Interviewer: The target is an HTH cro/C1-type domain-containing protein from Gluconobacter, possibly just one domain of it: MPNLTKIIARNVKALRLERDLTISIFAAKAFLSEELVSEIEEGIHRPTPEELLQISEAFQISPSRLLSDH

The starting binder is this nanobody: QVQLQESGGGLVQAGGSLRLSCAASGSISSNDIMGWYRQAPGKEREFVAGITGGGRAYYADSVKGRFTISRDNAKNTVYLQMNSLKPEDTAVYYCAVLKFSTSGGPINWDGVREYWGQGTQVTVSS

Backbone model:
């Protein structure tokens, strides 16, 4: 069974770097703390459904893109 | 086990308004995300709006200030009020639900299922 926390961590980091955003700038866009974003990208915090929507809005992508392991 | 039925699409003049509805059959909890996506001919399906059971809404930049998502938890129904419509809003609009399974509450969700409606056509003429 895939680990959704690790999948999300990988996808969030990849998307942030692809857009050339620092953790600080991305966290501000998503209305999340820098610490929370760092923990998400490290795979130690599993986003809540609300946090997932905040991230997807900040990236302007479908929430389902964050859950995909491809 | 969740079926979604969209309604409210149609033809409207630019500057006009439409309200889409999507009724879900089956169990929808406050942890589940309901939302709207759209796909114009020759384009990829794109996120329009999403809403949690607590009523917090999120929007694509292209629709902010014009579209409003709302949710009636008692009716398992999500709505999309579309104002100030533009020709570029022309698309098939899909209702979607992300159902989160949980063993220890919302924070400890451990799986997700994605459900889609059949879509409803919105055409905005100039």
């Amino acid at each position: 069974m895939p680990n959704l926390t690790k999948i999300i961590a990988r996808n969030v980091k990849a998307l942030r770097l692809e857009r050339d955003l620092t953790i600080s700038i991305f966290a501000a866009k998503a209305f999340l703390s820098e610490e929370l974003v760092s923990e998400i990208e490290e795979g130690i915090h599993r986003p809540t459904p609300e946090e997932l929507l905040q991230i997807s809005e900040a990236f302007q992508i479908s929430p389902s893109r964050l859950l995909s392991d491809h | 086990q969740v079926q979604l039925q969209e309604s409210g699409g149609g033809l409207v003049q630019a500057g006009g308004s439409l309200r889409l509805s999507c009724a879900a059959s089956g169990s929808i909890s406050s942890n589940d995300i309901m939302g709207w996506y759209r796909q114009a001919p020759g384009k990829e399906r794109e996120f329009v709006a999403g809403i949690t059971g607590g009523g917090r809404a999120y929007y694509a930049d292209s629709v902010k200030g014009r579209f409003t998502i709302s949710r009636d938890n008692a009716k398992n129904t999500v709505y999309l009020q579309m104002n100030s419509l533009k020709p570029e809003d022309t698309a098939v609009y899909y209702c979607a639900v992300l159902k989160f399974s949980t063993s220890g509450g919302p924070i400890n969700w451990d799986g997700v299922r994605e459900y889609w409606g059949q879509g409803t056509q919105v055409t905005v003429s100039s």

Numbering is sequential along each chain, with no antibody scheme. Where does the nanobody sit?

Designer: On a mostly helical surface. Its CDR1 and CDR3 loops cover a hydrophobic patch that includes target Leu4, Pro49, Leu53, Pro63 and Leu67. CDR2 and the framework meet the target's Glu50, Glu57 and the loop around Gln60. All structures and binding effects here are computed, and only experiments could confirm them.

Interviewer: Start with the binder's alanine in place of Ile33 and leucine in place of Glu114.

Designer: Computed binding goes down, and the variant has no reliable pose. Ile33 in CDR1 rests against target Pro49 and Leu53, while Glu114 in CDR3 hydrogen-bonds to target Ser64. Alanine offers less hydrophobic surface and leucine cannot make that bond, so either could be responsible.

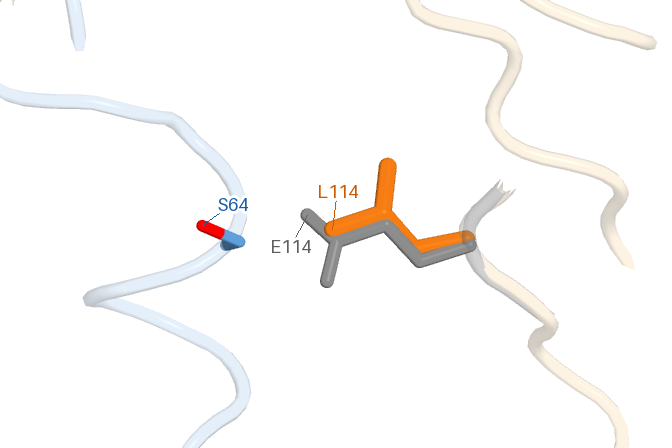
Leucine in place of Glu114, laid onto the earlier pose near target Ser64, with the old side chain gray, the new one orange and target residues blue. Only one of the repeated predictions is pictured each time, with dashes for its possible hydrogen bonds; only those that persist from model to model count as bonds in the text.

Interviewer: What about phenylalanine in place of Tyr58, with histidine in place of Trp109?

Designer: The predicted effect is negative, and the placement is uncertain. Tyr58 in CDR2 hydrogen-bonds to target Glu50 and lies against Leu53, Gln54 and Glu57. Trp109 in CDR3 touches target Leu4, Ile8 and Arg46. Phenylalanine lacks the hydroxyl and histidine is smaller and more polar, but their effects cannot be separated.

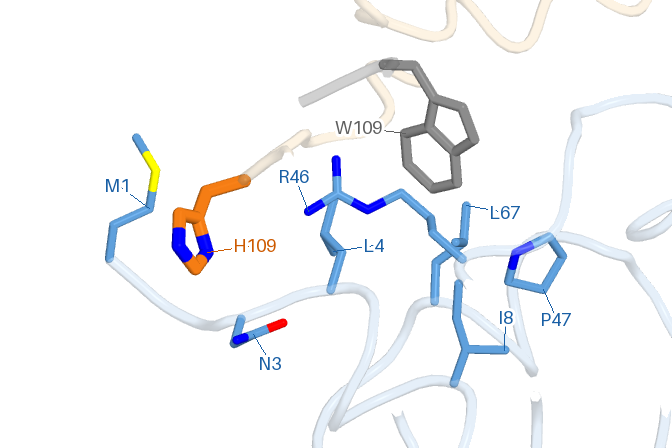
Histidine in place of Trp109, laid onto the earlier pose near target Leu4, Ile8, Arg46 and Pro47.

Interviewer: Leucine in place of Arg56, and tryptophan in place of Tyr58?

Designer: This variant is predicted to bind worse. Arg56 in CDR2 forms a salt bridge with target Glu50, which leucine cannot, and tryptophan may crowd the helix. Without a trustworthy pose, both are inferences.

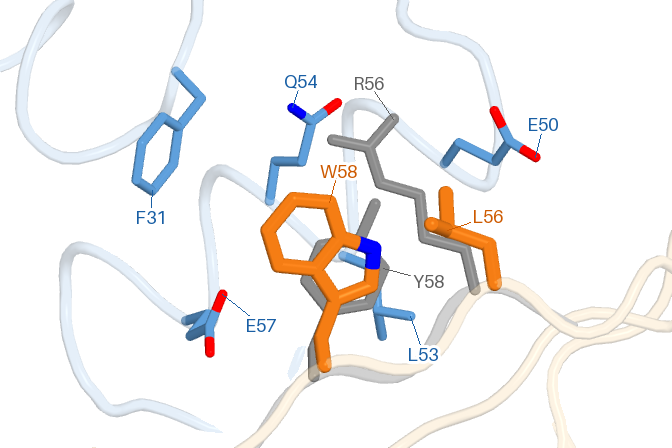
Leucine in place of Arg56 and tryptophan in place of Tyr58, with target Glu50, Leu53, Gln54 and Glu57.

Interviewer: And leucine in place of Ile51, with aspartate in place of Tyr58?

Designer: Computed binding goes down, with no settled pose. Ile51 in CDR2 only grazes target Leu53. Aspartate would bring negative charge near target Glu50 and Glu57, so repulsion is plausible, though unproven.

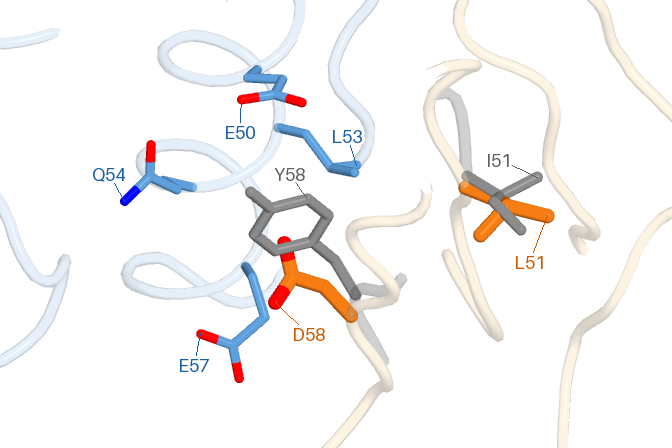
Leucine in place of Ile51 and aspartate in place of Tyr58, with target Glu50, Leu53, Gln54 and Glu57.

Interviewer: How does valine in place of Phe100 fare?

Designer: Its predicted effect is negative. The CDR3 ring lies against target Pro49 and Leu52, and valine probably cannot fill that space, although its pose is too uncertain to tell.

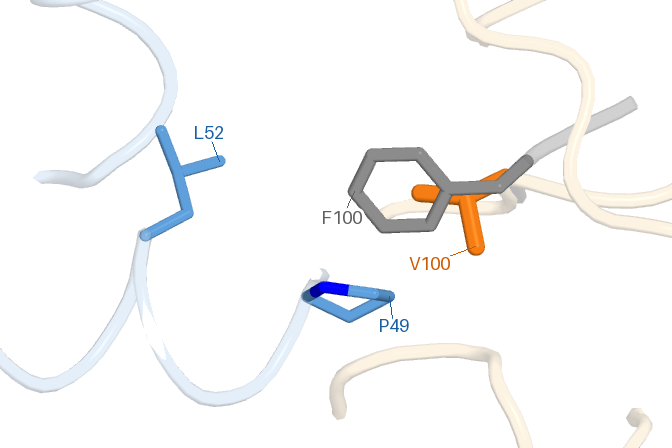
Valine in place of Phe100, with target Pro49 and Leu52.

Interviewer: Methionine in place of Gly50, together with lysine in place of Tyr59?

Designer: Computed binding is about unchanged. Both are in CDR2. Glycine hardly reaches target Leu53, whereas methionine contacts Leu53 and Pro63. Lysine keeps Tyr59's backbone hydrogen bond to target Glu57 but loses the one to Gln60. A gain and a loss may cancel, and the starting design remains the running best.

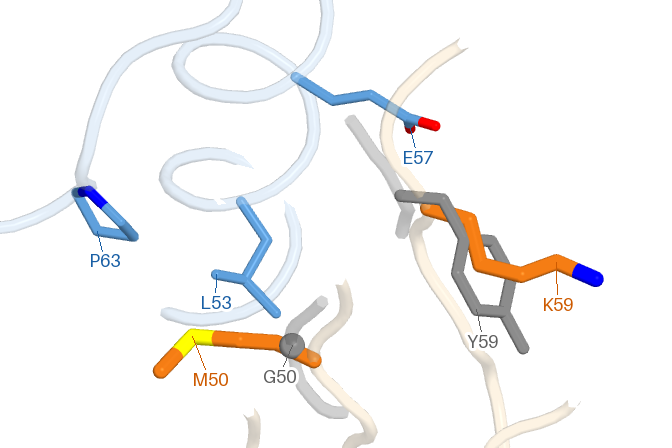
Methionine in place of Gly50 and lysine in place of Tyr59, with target Leu53, Glu57 and Pro63.

Interviewer: What happens with isoleucine in place of Val112?

Designer: It is predicted to bind worse, and cannot be placed with confidence. Val112 in CDR3 touches target Leu67. That contact does not explain why such a similar side chain does poorly.

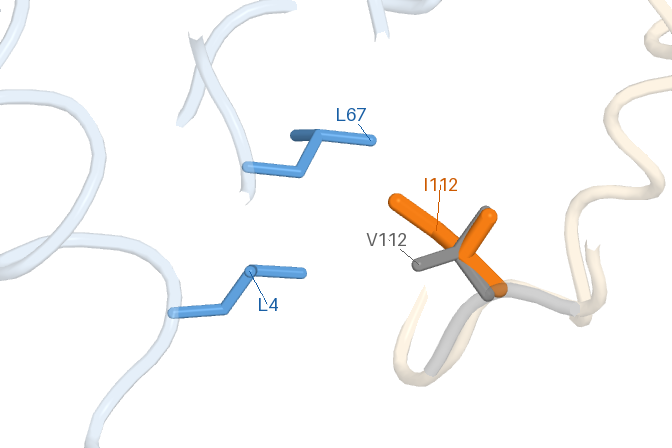
Isoleucine in place of Val112, with target Leu4 and Leu67.

Interviewer: Tyrosine in place of Gly50?

Designer: Computed binding goes up, making this the running best. Tyrosine lies against target Leu53 and Pro63, apparently filling space that glycine leaves empty. Nearby, the framework's Phe47 trades its contact with target Pro63 for one with Gln60.

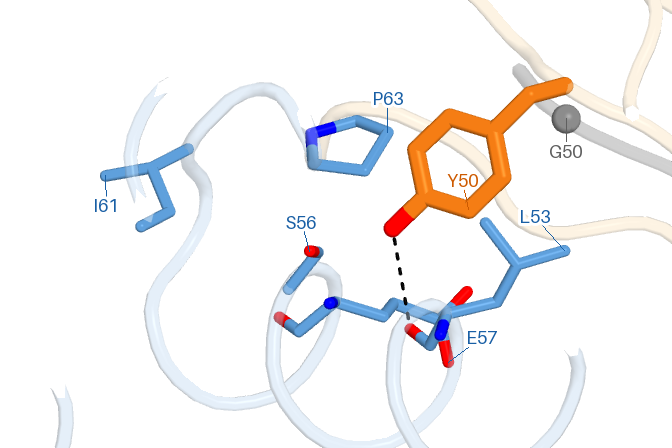
Tyrosine in place of Gly50, with target Leu53, Ser56, Glu57, Ile61 and Pro63.

Interviewer: From there, isoleucine in place of Tyr50 and threonine in place of Tyr58?

Designer: The predicted effect is strongly negative, with no dependable pose. The lost rings cover target Leu53 together, Tyr50 extending to Pro63 and Tyr58 bonding to Glu50. Shrinking both may leave the helix poorly covered, but neither replacement can be singled out.

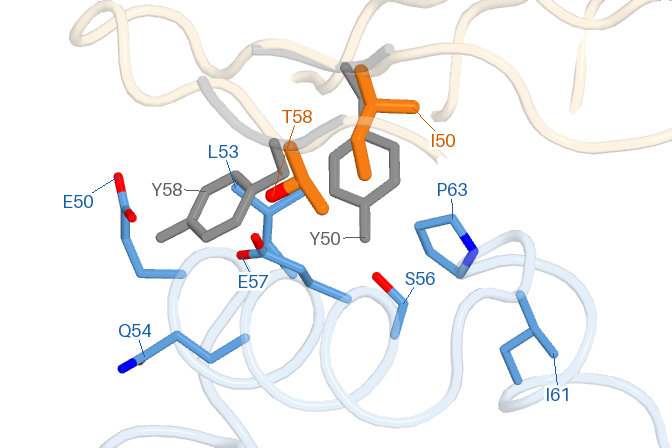
Isoleucine in place of Tyr50 and threonine in place of Tyr58, with target Glu50, Leu53, Glu57 and Pro63.

Interviewer: Tryptophan in place of Asn31, plus glutamine in place of Leu98?

Designer: Computed binding goes down sharply, and the pose is unresolved. Asn31 in CDR1 just brushes target Pro49, where tryptophan may not fit. Leu98 in CDR3 sits against target Pro63, a nonpolar surface that probably suits glutamine less.

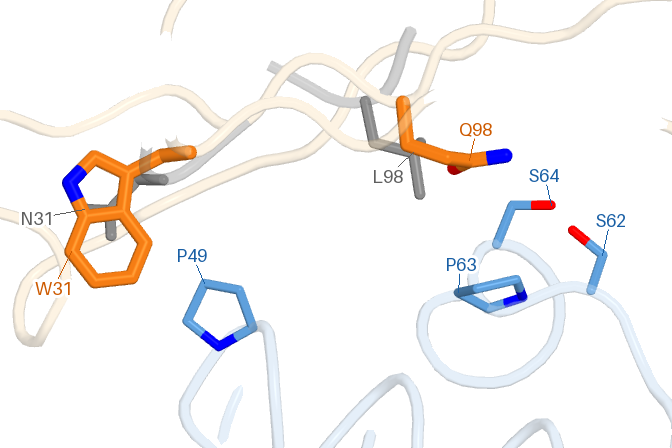
Tryptophan in place of Asn31 and glutamine in place of Leu98, with target Pro49, Ser62, Pro63 and Ser64.

Interviewer: What about histidine in place of Arg56, with leucine in place of Glu114?

Designer: That variant is predicted to bind far worse, with no clear placement. Histidine is shorter and mostly uncharged, a poor match for arginine's salt bridge to target Glu50. Glu114 now only skims target Ser64, yet leucine there appears in an earlier losing pair too, so either could matter.

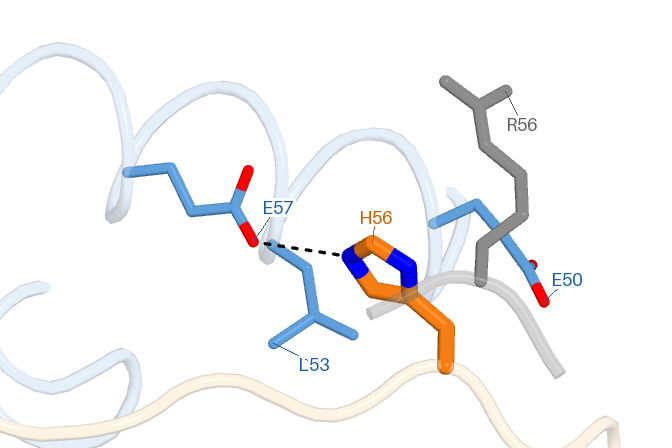
Histidine in place of Arg56, with target Glu50, Leu53 and Glu57.

Interviewer: Lysine in place of Arg56, and valine in place of Tyr58?

Designer: The predicted effect is strongly positive, and this becomes the running best. Lysine lies along target Glu50 and Gln54, keeping a positive charge but not the salt bridge. Valine retains contact with target Leu53 and Glu57 and gives up the hydrogen bond to Glu50. The binder's Thr52, Leu98 and Trp109 gain contacts with target Pro49, Leu67 and Pro47 respectively, though Trp109 loses its hydrogen bonds. The smaller pair may let the whole binder seat better, and the credit is shared.

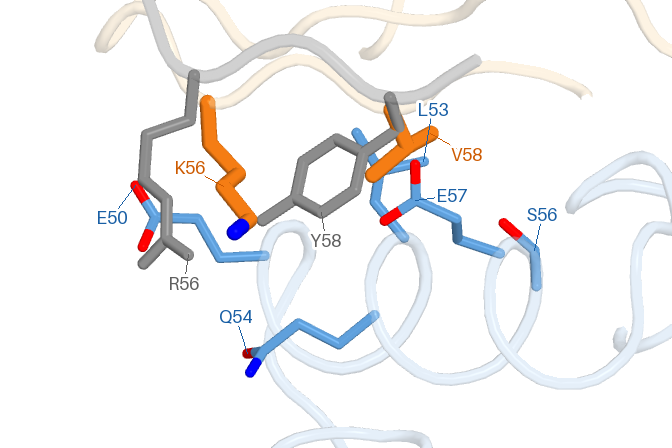
Lysine in place of Arg56 and valine in place of Tyr58, with target Glu50, Leu53, Gln54 and Glu57.

Interviewer: On that design, aspartate in place of Tyr50?

Designer: The predicted effect is neutral, so tyrosine stays. Aspartate still touches target Leu53 and Pro63. It loses target Ser62, which the framework's Tyr37 picks up with a hydrogen bond. This suggests that position 50 does not need a ring in this setting.

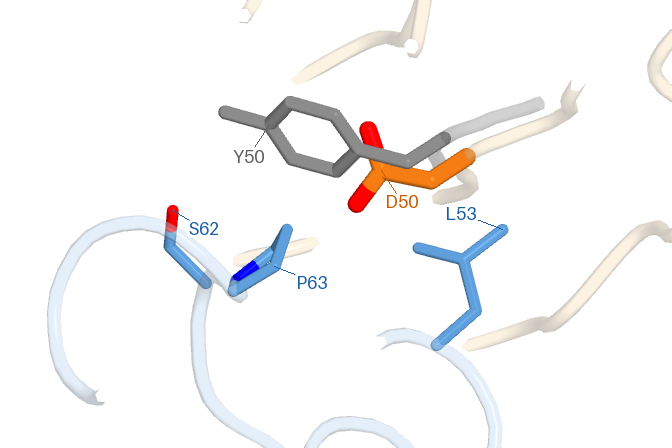
Aspartate in place of Tyr50, with target Leu53, Ser62 and Pro63.

Interviewer: Leucine in place of Val58?

Designer: Computed binding goes down. Leucine keeps target Leu53 and Glu57 and adds Ser56, but the binder's Leu98 loses target Leu67, and Phe100 loses target Pro49. Despite gains elsewhere, the longer side chain may nudge CDR3 out of position.

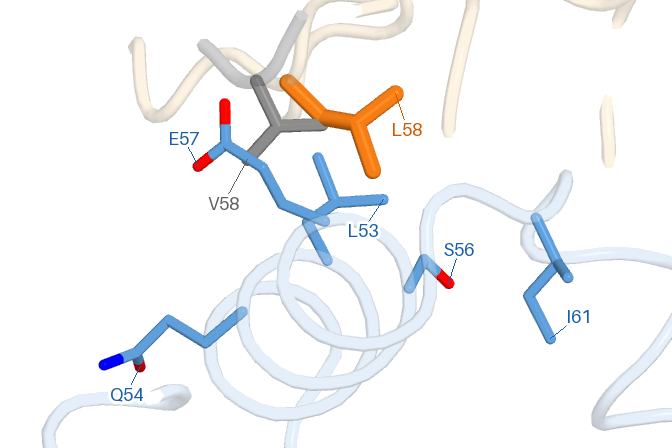
Leucine in place of Val58, with target Leu53, Ser56 and Glu57.

Interviewer: Proline in place of Ile33, with phenylalanine in place of Tyr59?

Designer: This one is predicted to bind much worse. Proline still meets target Pro49 and Leu53, and phenylalanine keeps the backbone bonds to target Glu57 and Gln60, so the contacts do not explain the drop. Proline might strain the binder's backbone, or the tyrosine hydroxyl might support its fold.

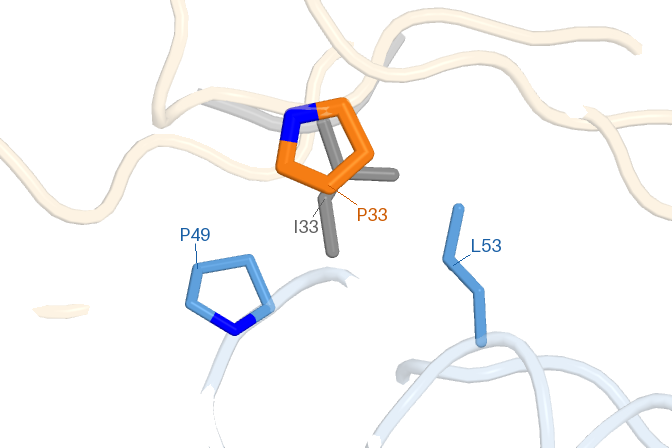
Proline in place of Ile33, with target Pro49 and Leu53.

Interviewer: Serine in place of Thr52, and tryptophan in place of Val112?

Designer: Computed binding goes up, giving a new running best. Thr52 in CDR2 touches target Pro49, Glu50 and Leu53, while serine keeps only Glu50 and hydrogen-bonds to it. Val112 by now rests on target Leu4 alone, whereas tryptophan spans Leu4, Ser64 and Leu67. The binder's Phe100 also shifts from target Pro49 to Leu67. The new bond, the broad ring or both could account for the gain.

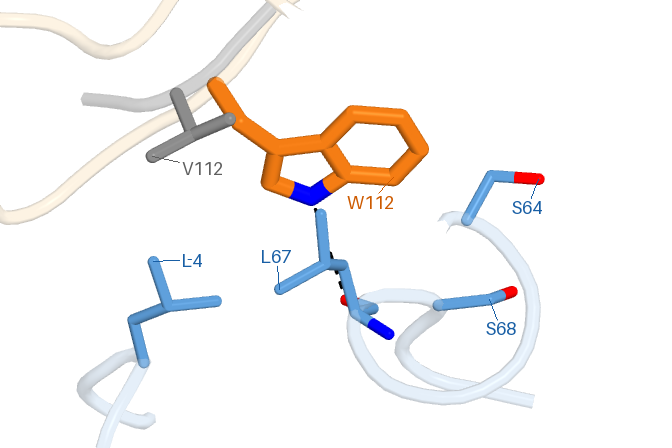
Tryptophan in place of Val112, with target Leu4, Ser64, Leu67 and Ser68.

Interviewer: And leucine in place of Gly111?

Designer: Computed binding holds about level, so glycine stays. Neither residue makes lasting contact with the target from this CDR3 position. The neighbouring Asp110 gains a hydrogen bond to the backbone of target Leu4, without evident benefit.

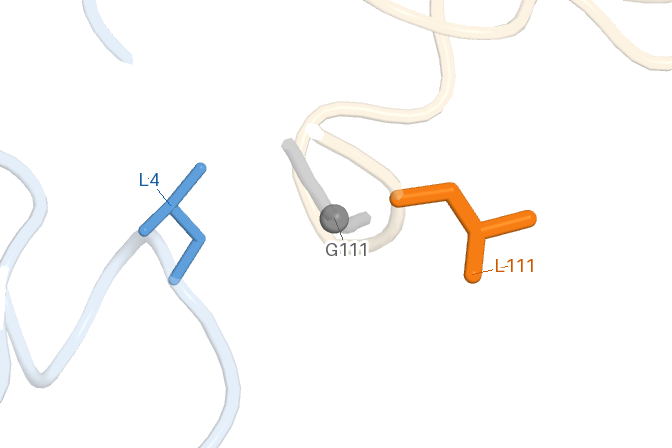
Leucine in place of Gly111, with target Leu4.

Interviewer: Which design is best overall?

Designer: The one carrying Tyr50, Ser52, Lys56, Val58 and Trp112. It is predicted to bind far better than the start, with a confidently modelled interface: QVQLQESGGGLVQAGGSLRLSCAASGSISSNDIMGWYRQAPGKEREFVAYISGGGKAVYADSVKGRFTISRDNAKNTVYLQMNSLKPEDTAVYYCAVLKFSTSGGPINWDGWREYWGQGTQVTVSS

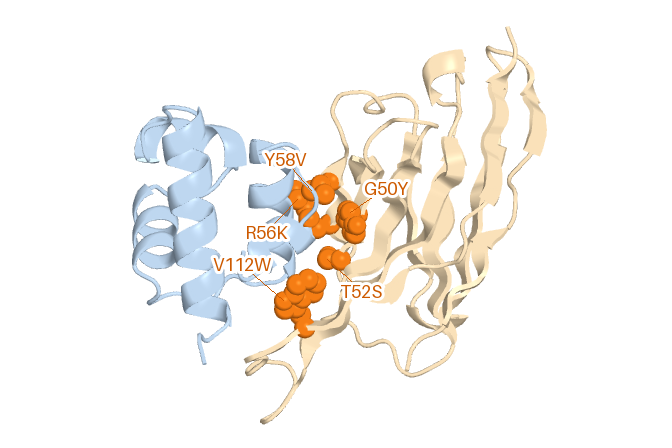
The final complex, with the target pale blue, the binder pale orange and side chains that differ from the start as orange spheres.

Interviewer: So what does this target want from a binder?

Designer: The predictions favor covering its hydrophobic patch while meeting the acidic edge with polar groups. Target Leu53 is covered by the binder's Ile33, Tyr50 and Val58. Position 50 does better with tyrosine than glycine, though aspartate also serves, and compact valine beats leucine at 58. Beside target Glu50, the favored design has a small hydrogen-bond donor at 52 and a positive side chain at 56.

In CDR3, the predictions favor keeping Leu98 against target Pro63, and the large rings of Phe100, Trp109 and Trp112 over target Leu4 and Leu67. The binder's Phe47, Tyr59, Asp61 and Lys64 hold the stretch from target Glu57 to Ser62.

They argue against valine at 100 and isoleucine at 112. Less certainly, since these come only in pairs, they disfavor alanine or proline at 33, losing the charge at 56, aspartate at 58, glutamine at 98, histidine at 109 and leucine at 114.